Researcher: The starting design is a nanobody against the gliding motility protein GldC from Flavobacteriales.

The target sequence is: MKDEITKETTITLKVGLDENQVPVDMHWNASDGGGNGKCKAFMLSIWDEVDENTMRIDLWNKEMSVYDMQRFFHQTLLTMSDTFKNATGQENISNDIRKFADEFAKKTELLG

The starting nanobody is: EVQLVESGGGVVQPGRSLRLSCAASGFHISRYYMHWVRQAPGKGLEWIGNIFPFGEIFDNPSLKSLVTISRDDSTNTLYLQMNSLRAEDTAIYYCARSLWVSNGNPLELITSWGKGTLVTVSS

Predicted starting complex, target first:
């Protein structure tokens, strides 16, 4: 028995490429007032249910500095830990991810 | 078991066209990022381009208009059409598969490779 769909929403990533296929302008939009804006980077991960693989698209433009990338990865690790806990209830494993995120921040000197 | 088998290589005169095929097994090519890569004698690997699961094609800018990538989902086959061949197009041509794409070096993203097929452009 299929679940009933009561609302559909659309998430759009528009990527402007130059003649060398380098991202130079990227925008995101979430319909129904979910937000929009320019971005310097995104990492998209999709769990394909047929082959059970994670398919990815990882793009960044020339304005994304090393420091920006380090901050992006640190924040991503923290939110992945929270997502894992919320999705699975496995707090010990989630805390291991968070511990690594803290170590990452120290090694990249993000926290001073 | 993932297998990629290239065919269609051989000796061809300059100015001629050639189409290479890559027969895939163990997976459906429409569900992955598929790539063509070549290696000229004594040179490093050169990425030619790829095709996305939904069919979008991206070519190496230095090879733009010289190559055309396509696929036939019903035969699970990837194609590389090469036109106006030159001596510098002599290379081993590889079919490849990846699970992701980025604006990093595309060769570092490839996890499955075919054995390659030799193309020699010679008068």
């Amino acid at each position: 028995m299929k679940d009933e769909i009561t609302k559909e929403t659309t998430i759009t990533l528009k990527v402007g490429l130059d003649e060398n296929q380098v991202p130079v302008d990227m925008h995101w939009n979430a319909s129904d007032g979910g937000g929009n804006g320019k971005c310097k980077a995104f990492m998209l991960s999709i769990w394909d249910e047929v082959d059970e693989n994670t398919m990815r698209i990882d793009l960044w433009n020339k304005e994304m500095s090393v420091y920006d990338m380090q901050r992006f990865f640190h924040q991503t690790l923290l939110t992945m830990s929270d997502t894992f806990k919320n999705a699975t209830g496995q707090e010990n494993i989630s805390n291991d991810i968070r511990k690594f995120a803290d170590e990452f921040a120290k090694k990249t000197e993000l926290l001073g | 078991e993932v297998q990629l088998v290239e065919s269609g290589g051989g000796v061809v005169q300059p100015g001629r066209s050639l189409r290479l095929s890559c027969a895939a097994s163990g997976f459906h090519i429409s569900r992955y990022y598929m790539h063509w890569v070549r290696q000229a004698p004594g040179k490093g690997l050169e990425w030619i381009g790829n095709i996305f699961p939904f069919g979008e094609i991206f070519d190496n800018p230095s090879l733009k208009s010289l190559v055309t990538i396509s696929r036939d989902d019903s035969t699970n086959t990837l194609y590389l059409q090469m036109n106006s061949l030159r001596a510098e197009d002599t290379a081993i041509y590889y079919c490849a598969r990846s699970l992701w794409v980025s604006n990093g070096n595309p060769l570092e993203l490839i996890t499955s490779w075919g054995k390659g097929t030799l193309v020699t452009v010679s008068s």

How does it sit on the target?

Modeller: Every structure and outcome here is computed, and none rests on a binding measurement. Numbering runs sequentially along each chain, without an antibody scheme. The binder's CDR3 lies along a target strand, pairing backbone to backbone with the target's Arg56 and Asp58. CDR1 meets an acidic patch around the target's Asp48 and Asp51, while CDR2 rests against target Leu17 and Gln21. Each trial makes one or more swaps in the template, the best nanobody so far, and is compared with it.

Researcher: The first trial is Asn103Leu in CDR3. The asparagine touches the target's Pro23, Leu59 and Trp60, and hydrogen-bonds to the target backbone at Asp58 and Trp60. What happens?

Modeller: It scores below the template. No reliable pose emerges, so I can only infer that this spot prefers a polar amide to a hydrocarbon side chain.

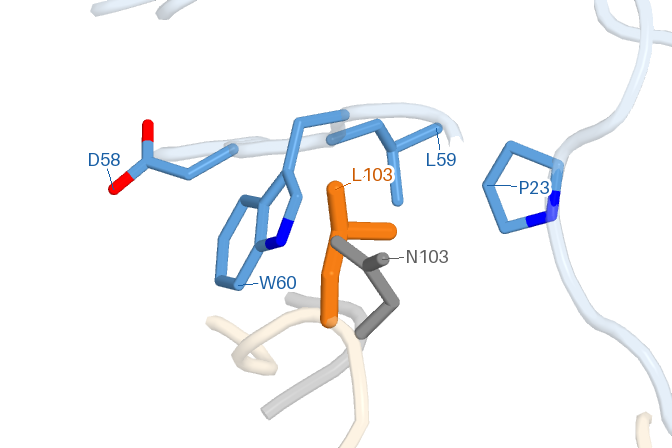
Asn103Leu is overlaid on the earlier pose, with the old side chain gray, the new one orange, and target Pro23, Asp58, Leu59 and Trp60 blue. In every panel, a dashed line is a polar contact in that particular model; the description keeps to bonds found in a majority of the models.

Researcher: What about Tyr33Arg in CDR1 with Phe52Gln in CDR2? The tyrosine lies against target Met55 and bonds to the backbone of target Arg56; the phenylalanine has no consistent partner.

Modeller: The pair is predicted to bind worse and is dropped. Its placement is uncertain, so contacts cannot tell us which swap is responsible.

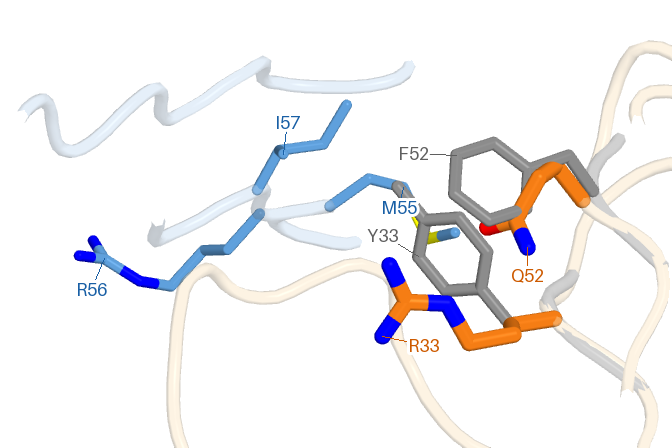
Tyr33Arg and Phe52Gln are overlaid on the earlier pose beside target Met55, Arg56 and Ile57.

Researcher: And Val101Met? This CDR3 valine pairs with the target backbone at Arg56 and Asp58 and touches Ile57 between them.

Modeller: That also scores below the template, with no dependable pose. Flexible methionine may support the strand pairing less well than valine.

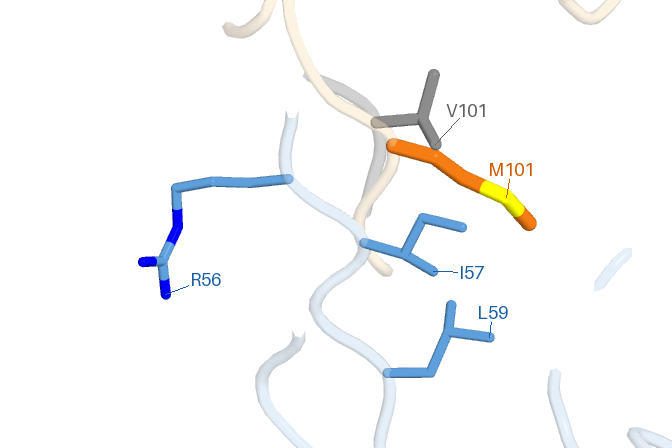
Val101Met is shown with target Arg56, Ile57 and Leu59.

Researcher: Arg31Gln replaces a CDR1 arginine that forms salt bridges with the target's Asp48 and Asp51 and leans on its Val50. How does that fare?

Modeller: It is predicted to bind worse, so arginine stays. The pose is unresolved, but removing a positive charge beside two carboxylates is a plausible cost.

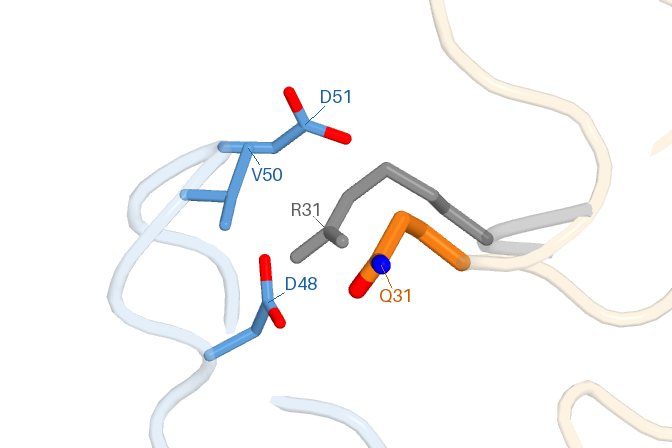
Arg31Gln is shown with target Asp48, Val50 and Asp51.

Researcher: What does Trp100Gln do in CDR3, where tryptophan rests on the target's Arg56?

Modeller: It scores far above the starting design and becomes the template. Glutamine still touches target Arg56 and adds a hydrogen bond to target Asp58. Elsewhere, binder Arg31 loses its bridge to target Asp51, and binder Asn103 its contact with target Leu59. A smaller polar side chain probably suits the charged neighbors of position 100 better than a bulky ring.

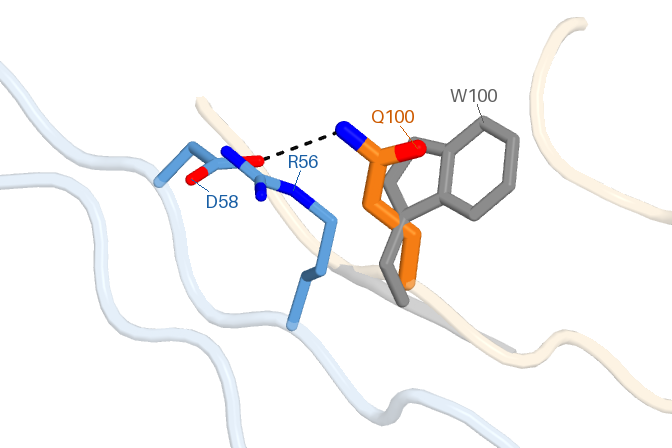
Trp100Gln appears beside target Arg56 and Asp58.

Researcher: Next, Tyr33Phe comes with Gln100Ser. The tyrosine contacts target Met55 and the backbone of target Arg56, and the glutamine has the contacts you just described.

Modeller: The result is about level with the template, which stays. Phe33 touches target Ile57, Ser100 touches target Arg56, and both hydrogen bonds disappear. This suggests that the earlier gain owes more to removing tryptophan than to glutamine's bond, though these two swaps could offset each other.

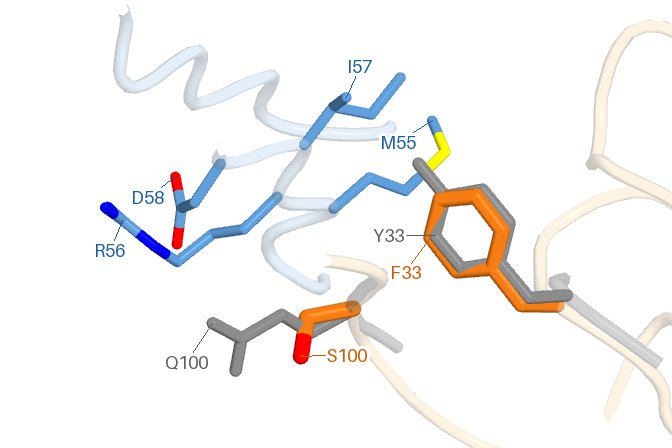
Tyr33Phe and Gln100Ser are shown with target Met55, Arg56, Ile57 and Asp58.

Researcher: How about Asp59Thr in CDR2, where the binder's backbone hydrogen-bonds to target Gln21?

Modeller: Predicted binding is essentially unchanged, and the swap is not kept. Threonine makes the same bond, and binder Tyr32 gains a contact with target Met55. A bond made through the backbone presumably depends little on the side chain.

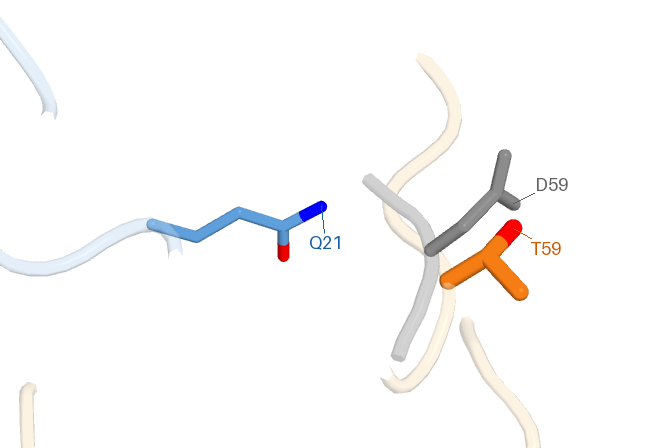
Asp59Thr appears beside target Gln21.

Researcher: Tyr32Gly in CDR1 is paired with Leu99Asn in CDR3. The tyrosine hydrogen-bonds to the target's Asp51 and Asn53. The leucine touches the target's Asn53 and Met55 and pairs with its backbone at Arg56.

Modeller: Together they score above the template, and both are carried forward. Gly32 only grazes target Met55, while Asn99 keeps the backbone pairing and hydrogen-bonds to target Asn53. The amide may take over part of tyrosine's polar role, but neither swap can be credited separately.

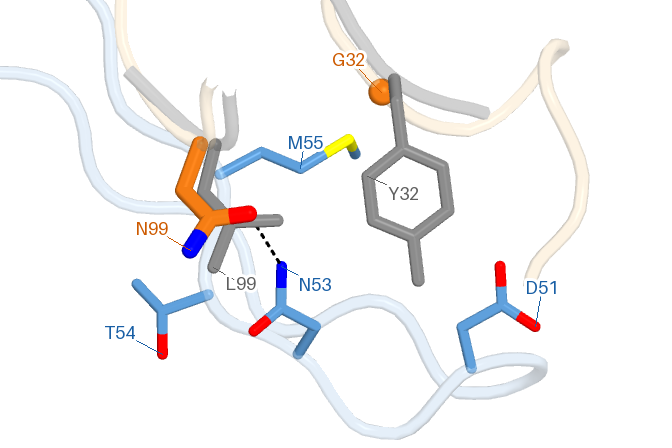
Leu99Asn and Tyr32Gly are shown with target Asp51, Asn53, Thr54 and Met55.

Researcher: What of Phe27Asn with Arg31Tyr, both in CDR1? The phenylalanine just brushes target Asp51, and the arginine bridges to target Asp48 and touches target Val50.

Modeller: They are predicted to bind far worse. Asn27 touches target Asp51, and Tyr31 lies over the target's Asp48, Val50 and Asp51 without a salt bridge. Binder Arg97 gains a bridge to target Asp51, but binder His28 loses its hydrogen bonds and packing there. The disruption of CDR1's polar contacts probably outweighs that gain.

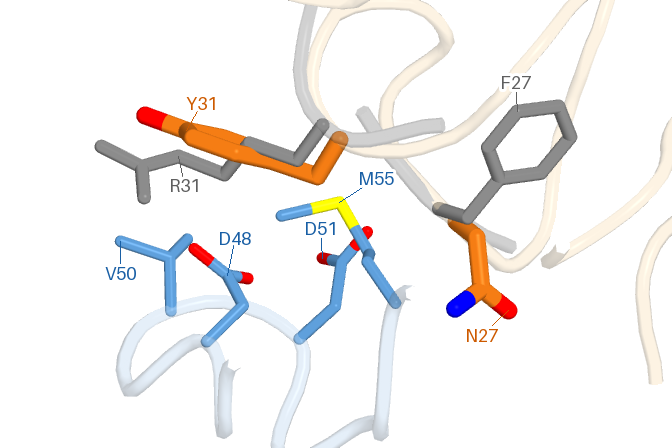
Arg31Tyr and Phe27Asn appear with target Asp48, Val50, Asp51 and Met55.

Researcher: Arg31Lys changes that same arginine, alongside Phe58Leu in CDR2, where the ring rests on the target's Leu17 and Gln21. What follows?

Modeller: This variant scores below the template. Lysine keeps the bridge to target Asp48 but loses target Val50, and leucine reaches only target Gln21. Reduced nonpolar contact at either site could explain it.

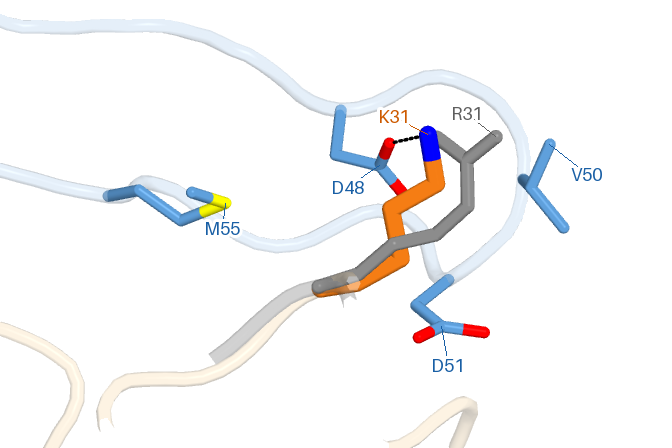
Arg31Lys is shown with target Asp48, Val50, Asp51 and Met55.

Researcher: And Arg31Gly with Ser102Gly? The arginine holds target Asp48 and Val50, while the CDR3 serine touches target Asp58 and bonds to its backbone.

Modeller: Predicted binding is worse. Gly31 merely skims target Asp51 and Met55, and Gly102 target Asp58 and Leu59, although binder Asn103 gains a backbone bond with target Asp58. The lost salt bridge, the lost serine bond and extra loop flexibility may all contribute.

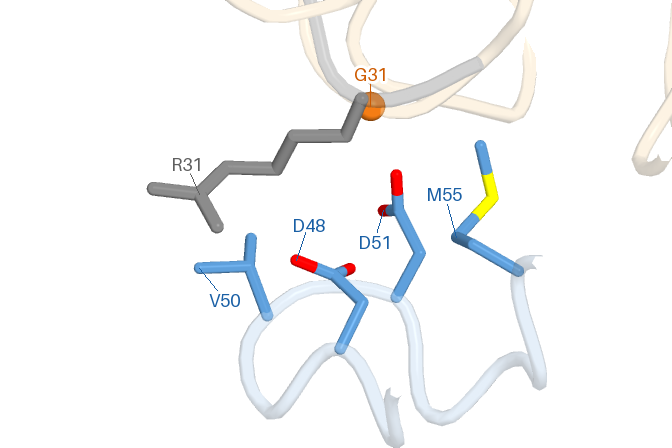
Arg31Gly appears with target Asp48, Val50, Asp51 and Met55.

Researcher: Consider His28Val with Asn99Ile. The CDR1 histidine sits against target Asp51, bonding through both backbone and side chain. The asparagine bonds to target Asn53 and pairs with target Arg56.

Modeller: The pair scores below the template. Both positions keep their backbone bonds but lose those of their side chains. Valine and isoleucine have no polar groups to offer these partners, which likely accounts for the drop.

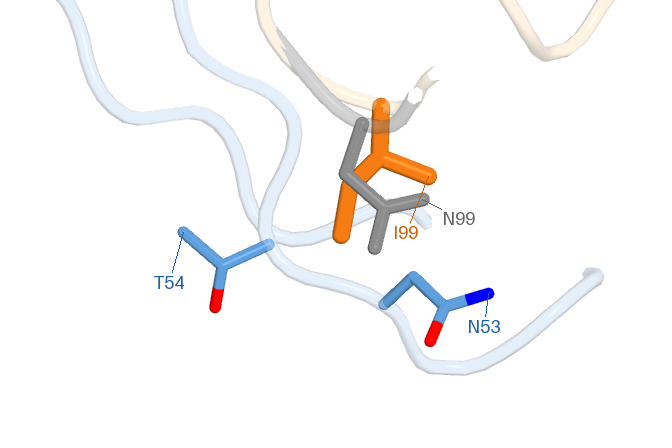
Asn99Ile is shown beside target Asn53 and Thr54.

Researcher: In CDR2, what do Phe52Arg and Pro53Ala do? The old residues make only glancing contact, with target Ile57 and Met55 respectively.

Modeller: They are predicted to bind worse, and neither new residue keeps a consistent contact. Such faint contacts explain little, though a charge may be unwelcome near this nonpolar surface, or proline may help shape the loop.

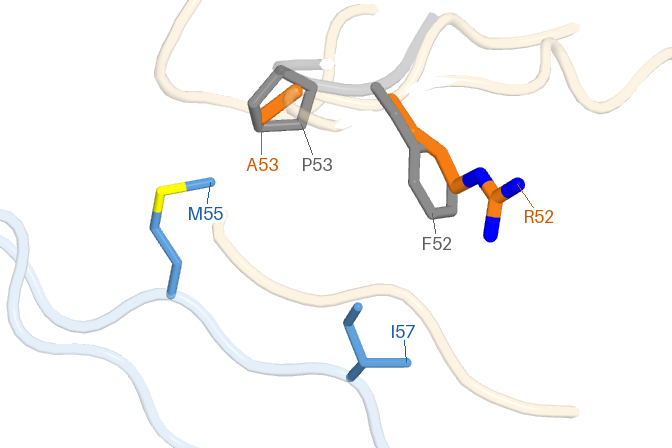
Pro53Ala and Phe52Arg appear with target Met55 and Ile57.

Researcher: Now Val101Met is combined with Asn103Pro. The valine touches Ile57 on the paired target strand. The asparagine touches target Pro23 and Trp60 and bonds to the latter's backbone.

Modeller: This scores far below the template. Met101 keeps the pairing but shifts to target Leu59, and Pro103 touches target Leu59 and Trp60 without the hydrogen bond. Binder Ser102 gains contact with target Trp60 but loses its bond to target Asp58. The polar attachment at this end of CDR3 seems to suffer.

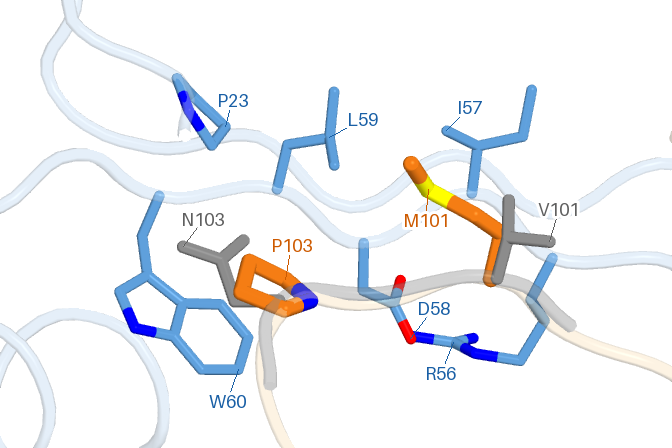
Asn103Pro and Val101Met are shown with target Pro23 and Arg56 through Trp60.

Researcher: What about Phe52Trp alone, where the phenylalanine only grazes target Ile57?

Modeller: It scores about the same, so the template keeps phenylalanine. The larger ring settles more fully against target Ile57, but that contact apparently adds little.

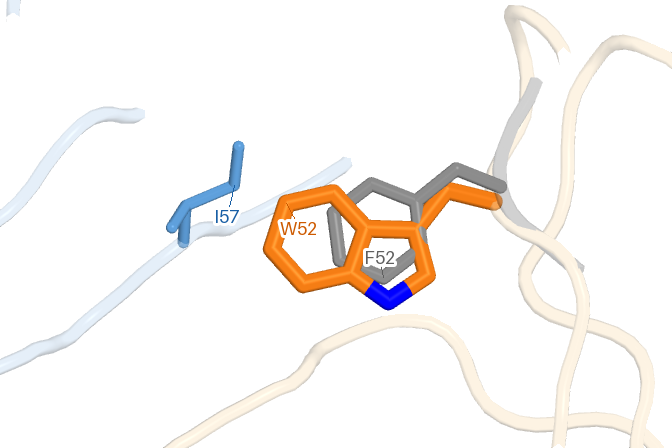
Phe52Trp appears beside target Ile57.

Researcher: His28Ser comes with Phe58Asn. The histidine bonds to and rests on target Asp51, and the phenylalanine covers target Leu17 and Gln21. How do they do?

Modeller: The variant is predicted to bind far worse. Ser28 retains only the backbone bond to target Asp51, and binder Asn58 hardly reaches target Gln21. The shorter side chains probably loosen two separate parts of the interface, in unknown proportion.

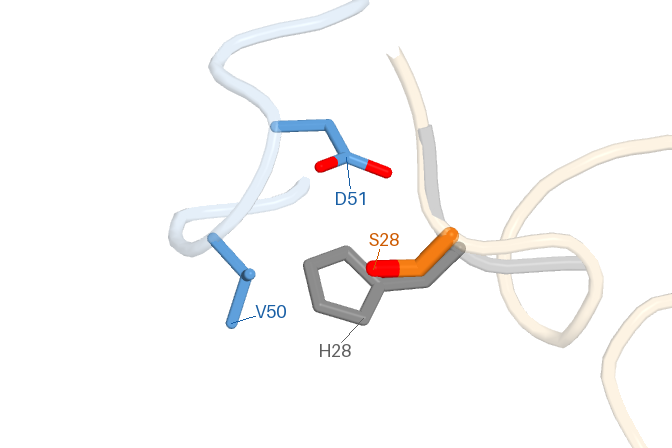
His28Ser is shown with target Val50 and Asp51.

Researcher: And Asn99Thr with Ser102Tyr? The asparagine bonds to target Asn53 and pairs with target Arg56, while the serine bonds to the backbone of target Asp58.

Modeller: They score far below the template. Thr99 keeps only the backbone pairing, and Tyr102 lies against target Asp58 and Trp60 without serine's bond. The added aromatic contact appears not to make up for the missing hydrogen bonds.

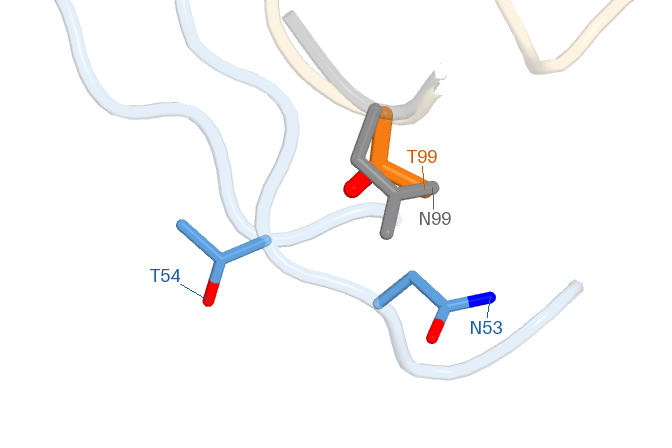
Asn99Thr appears beside target Asn53 and Thr54.

Researcher: What happens with Tyr33Phe and Val101Trp? The tyrosine bonds to the backbone of target Arg56, and the valine touches target Ile57 while pairing with that strand.

Modeller: This pair is predicted to bind better and becomes the template. Trp101 preserves the pairing and spans the target's Leu17, Ile57 and Leu59, while Phe33 only brushes target Arg56 and Ile57. A broad, rigid ring plausibly covers this hydrophobic patch better than valine or methionine, although the tryptophan swap is not seen on its own.

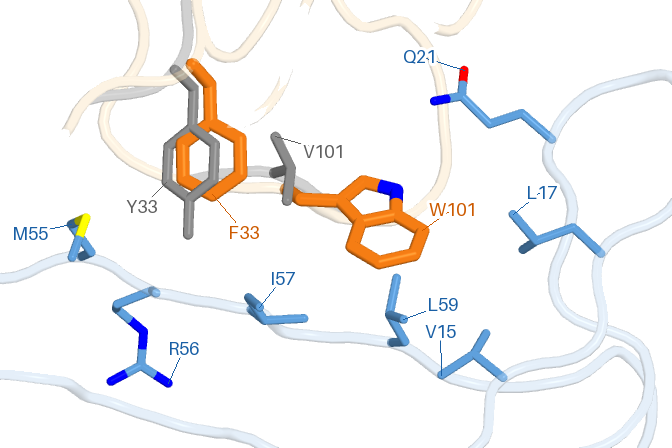
Val101Trp and Tyr33Phe are shown with target Val15, Leu17, Gln21, Met55, Arg56, Ile57 and Leu59.

Researcher: How does Asn103Pro fare by itself? The asparagine still touches target Pro23 and Trp60 and bonds to the latter's backbone.

Modeller: It scores far below the template. Proline touches the target's Pro23, Leu59 and Trp60, but the hydrogen bond is gone. Binder Gln100 loses its bond to target Asp58, and binder Trp101 loses target Leu17 and Ile57, even as the binder's Phe33 and Phe52 gain nonpolar contacts. Proline cannot donate a hydrogen bond and constrains the backbone, so it likely unsettles much of CDR3.

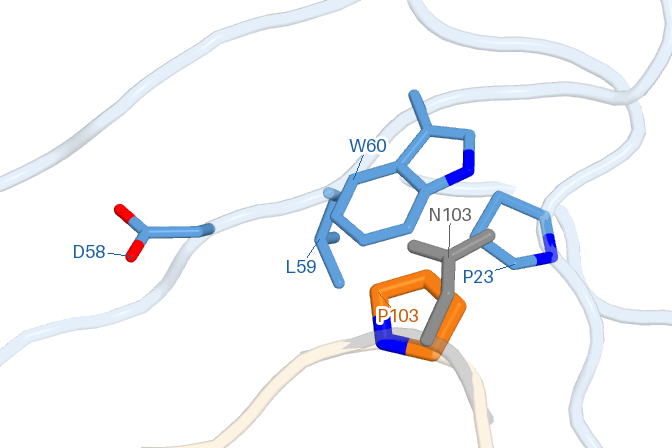
Asn103Pro appears with target Pro23, Asp58, Leu59 and Trp60.

Researcher: Which design ranks highest overall?

Modeller: The one carrying Tyr32Gly, Tyr33Phe, Leu99Asn, Trp100Gln and Val101Trp. It scores far above the starting design, and its interface is predicted with confidence.

Its sequence is: EVQLVESGGGVVQPGRSLRLSCAASGFHISRGFMHWVRQAPGKGLEWIGNIFPFGEIFDNPSLKSLVTISRDDSTNTLYLQMNSLRAEDTAIYYCARSNQWSNGNPLELITSWGKGTLVTVSS

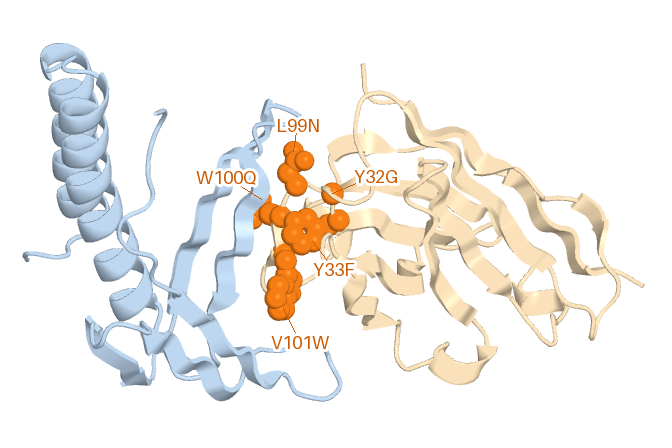
The whole final complex shows the target in pale blue and the binder in pale orange, with side chains that differ from the start as orange spheres.

Researcher: So what does this target want from a binder?

Modeller: The predictions favor a CDR3 that pairs with the target backbone at Arg56 and Asp58, with side chains matched to their surroundings. That means asparagine at binder position 99 for target Asn53, a modest polar residue such as glutamine at 100, and tryptophan at 101 over the target's Leu17, Ile57 and Leu59. Binder Ser102 and Asn103 continue the hydrogen bonding along the target backbone.

Outside CDR3, they favor binder His28 against target Asp51, binder Arg31 against target Asp48 and Val50, and binder Phe58 on target Leu17 and Gln21. The preferences at binder positions 31, 100 and 103 have support from single swaps, while the others rest mainly on pairs and are less certain. Tryptophan at binder position 52 and threonine at 59 make little difference.

The predictions argue against tryptophan at binder position 100, methionine at 101, leucine or proline at 103, and giving up arginine at 31. More tentatively, they disfavor side chains that forfeit the hydrogen bonds at 28, 99 or 102.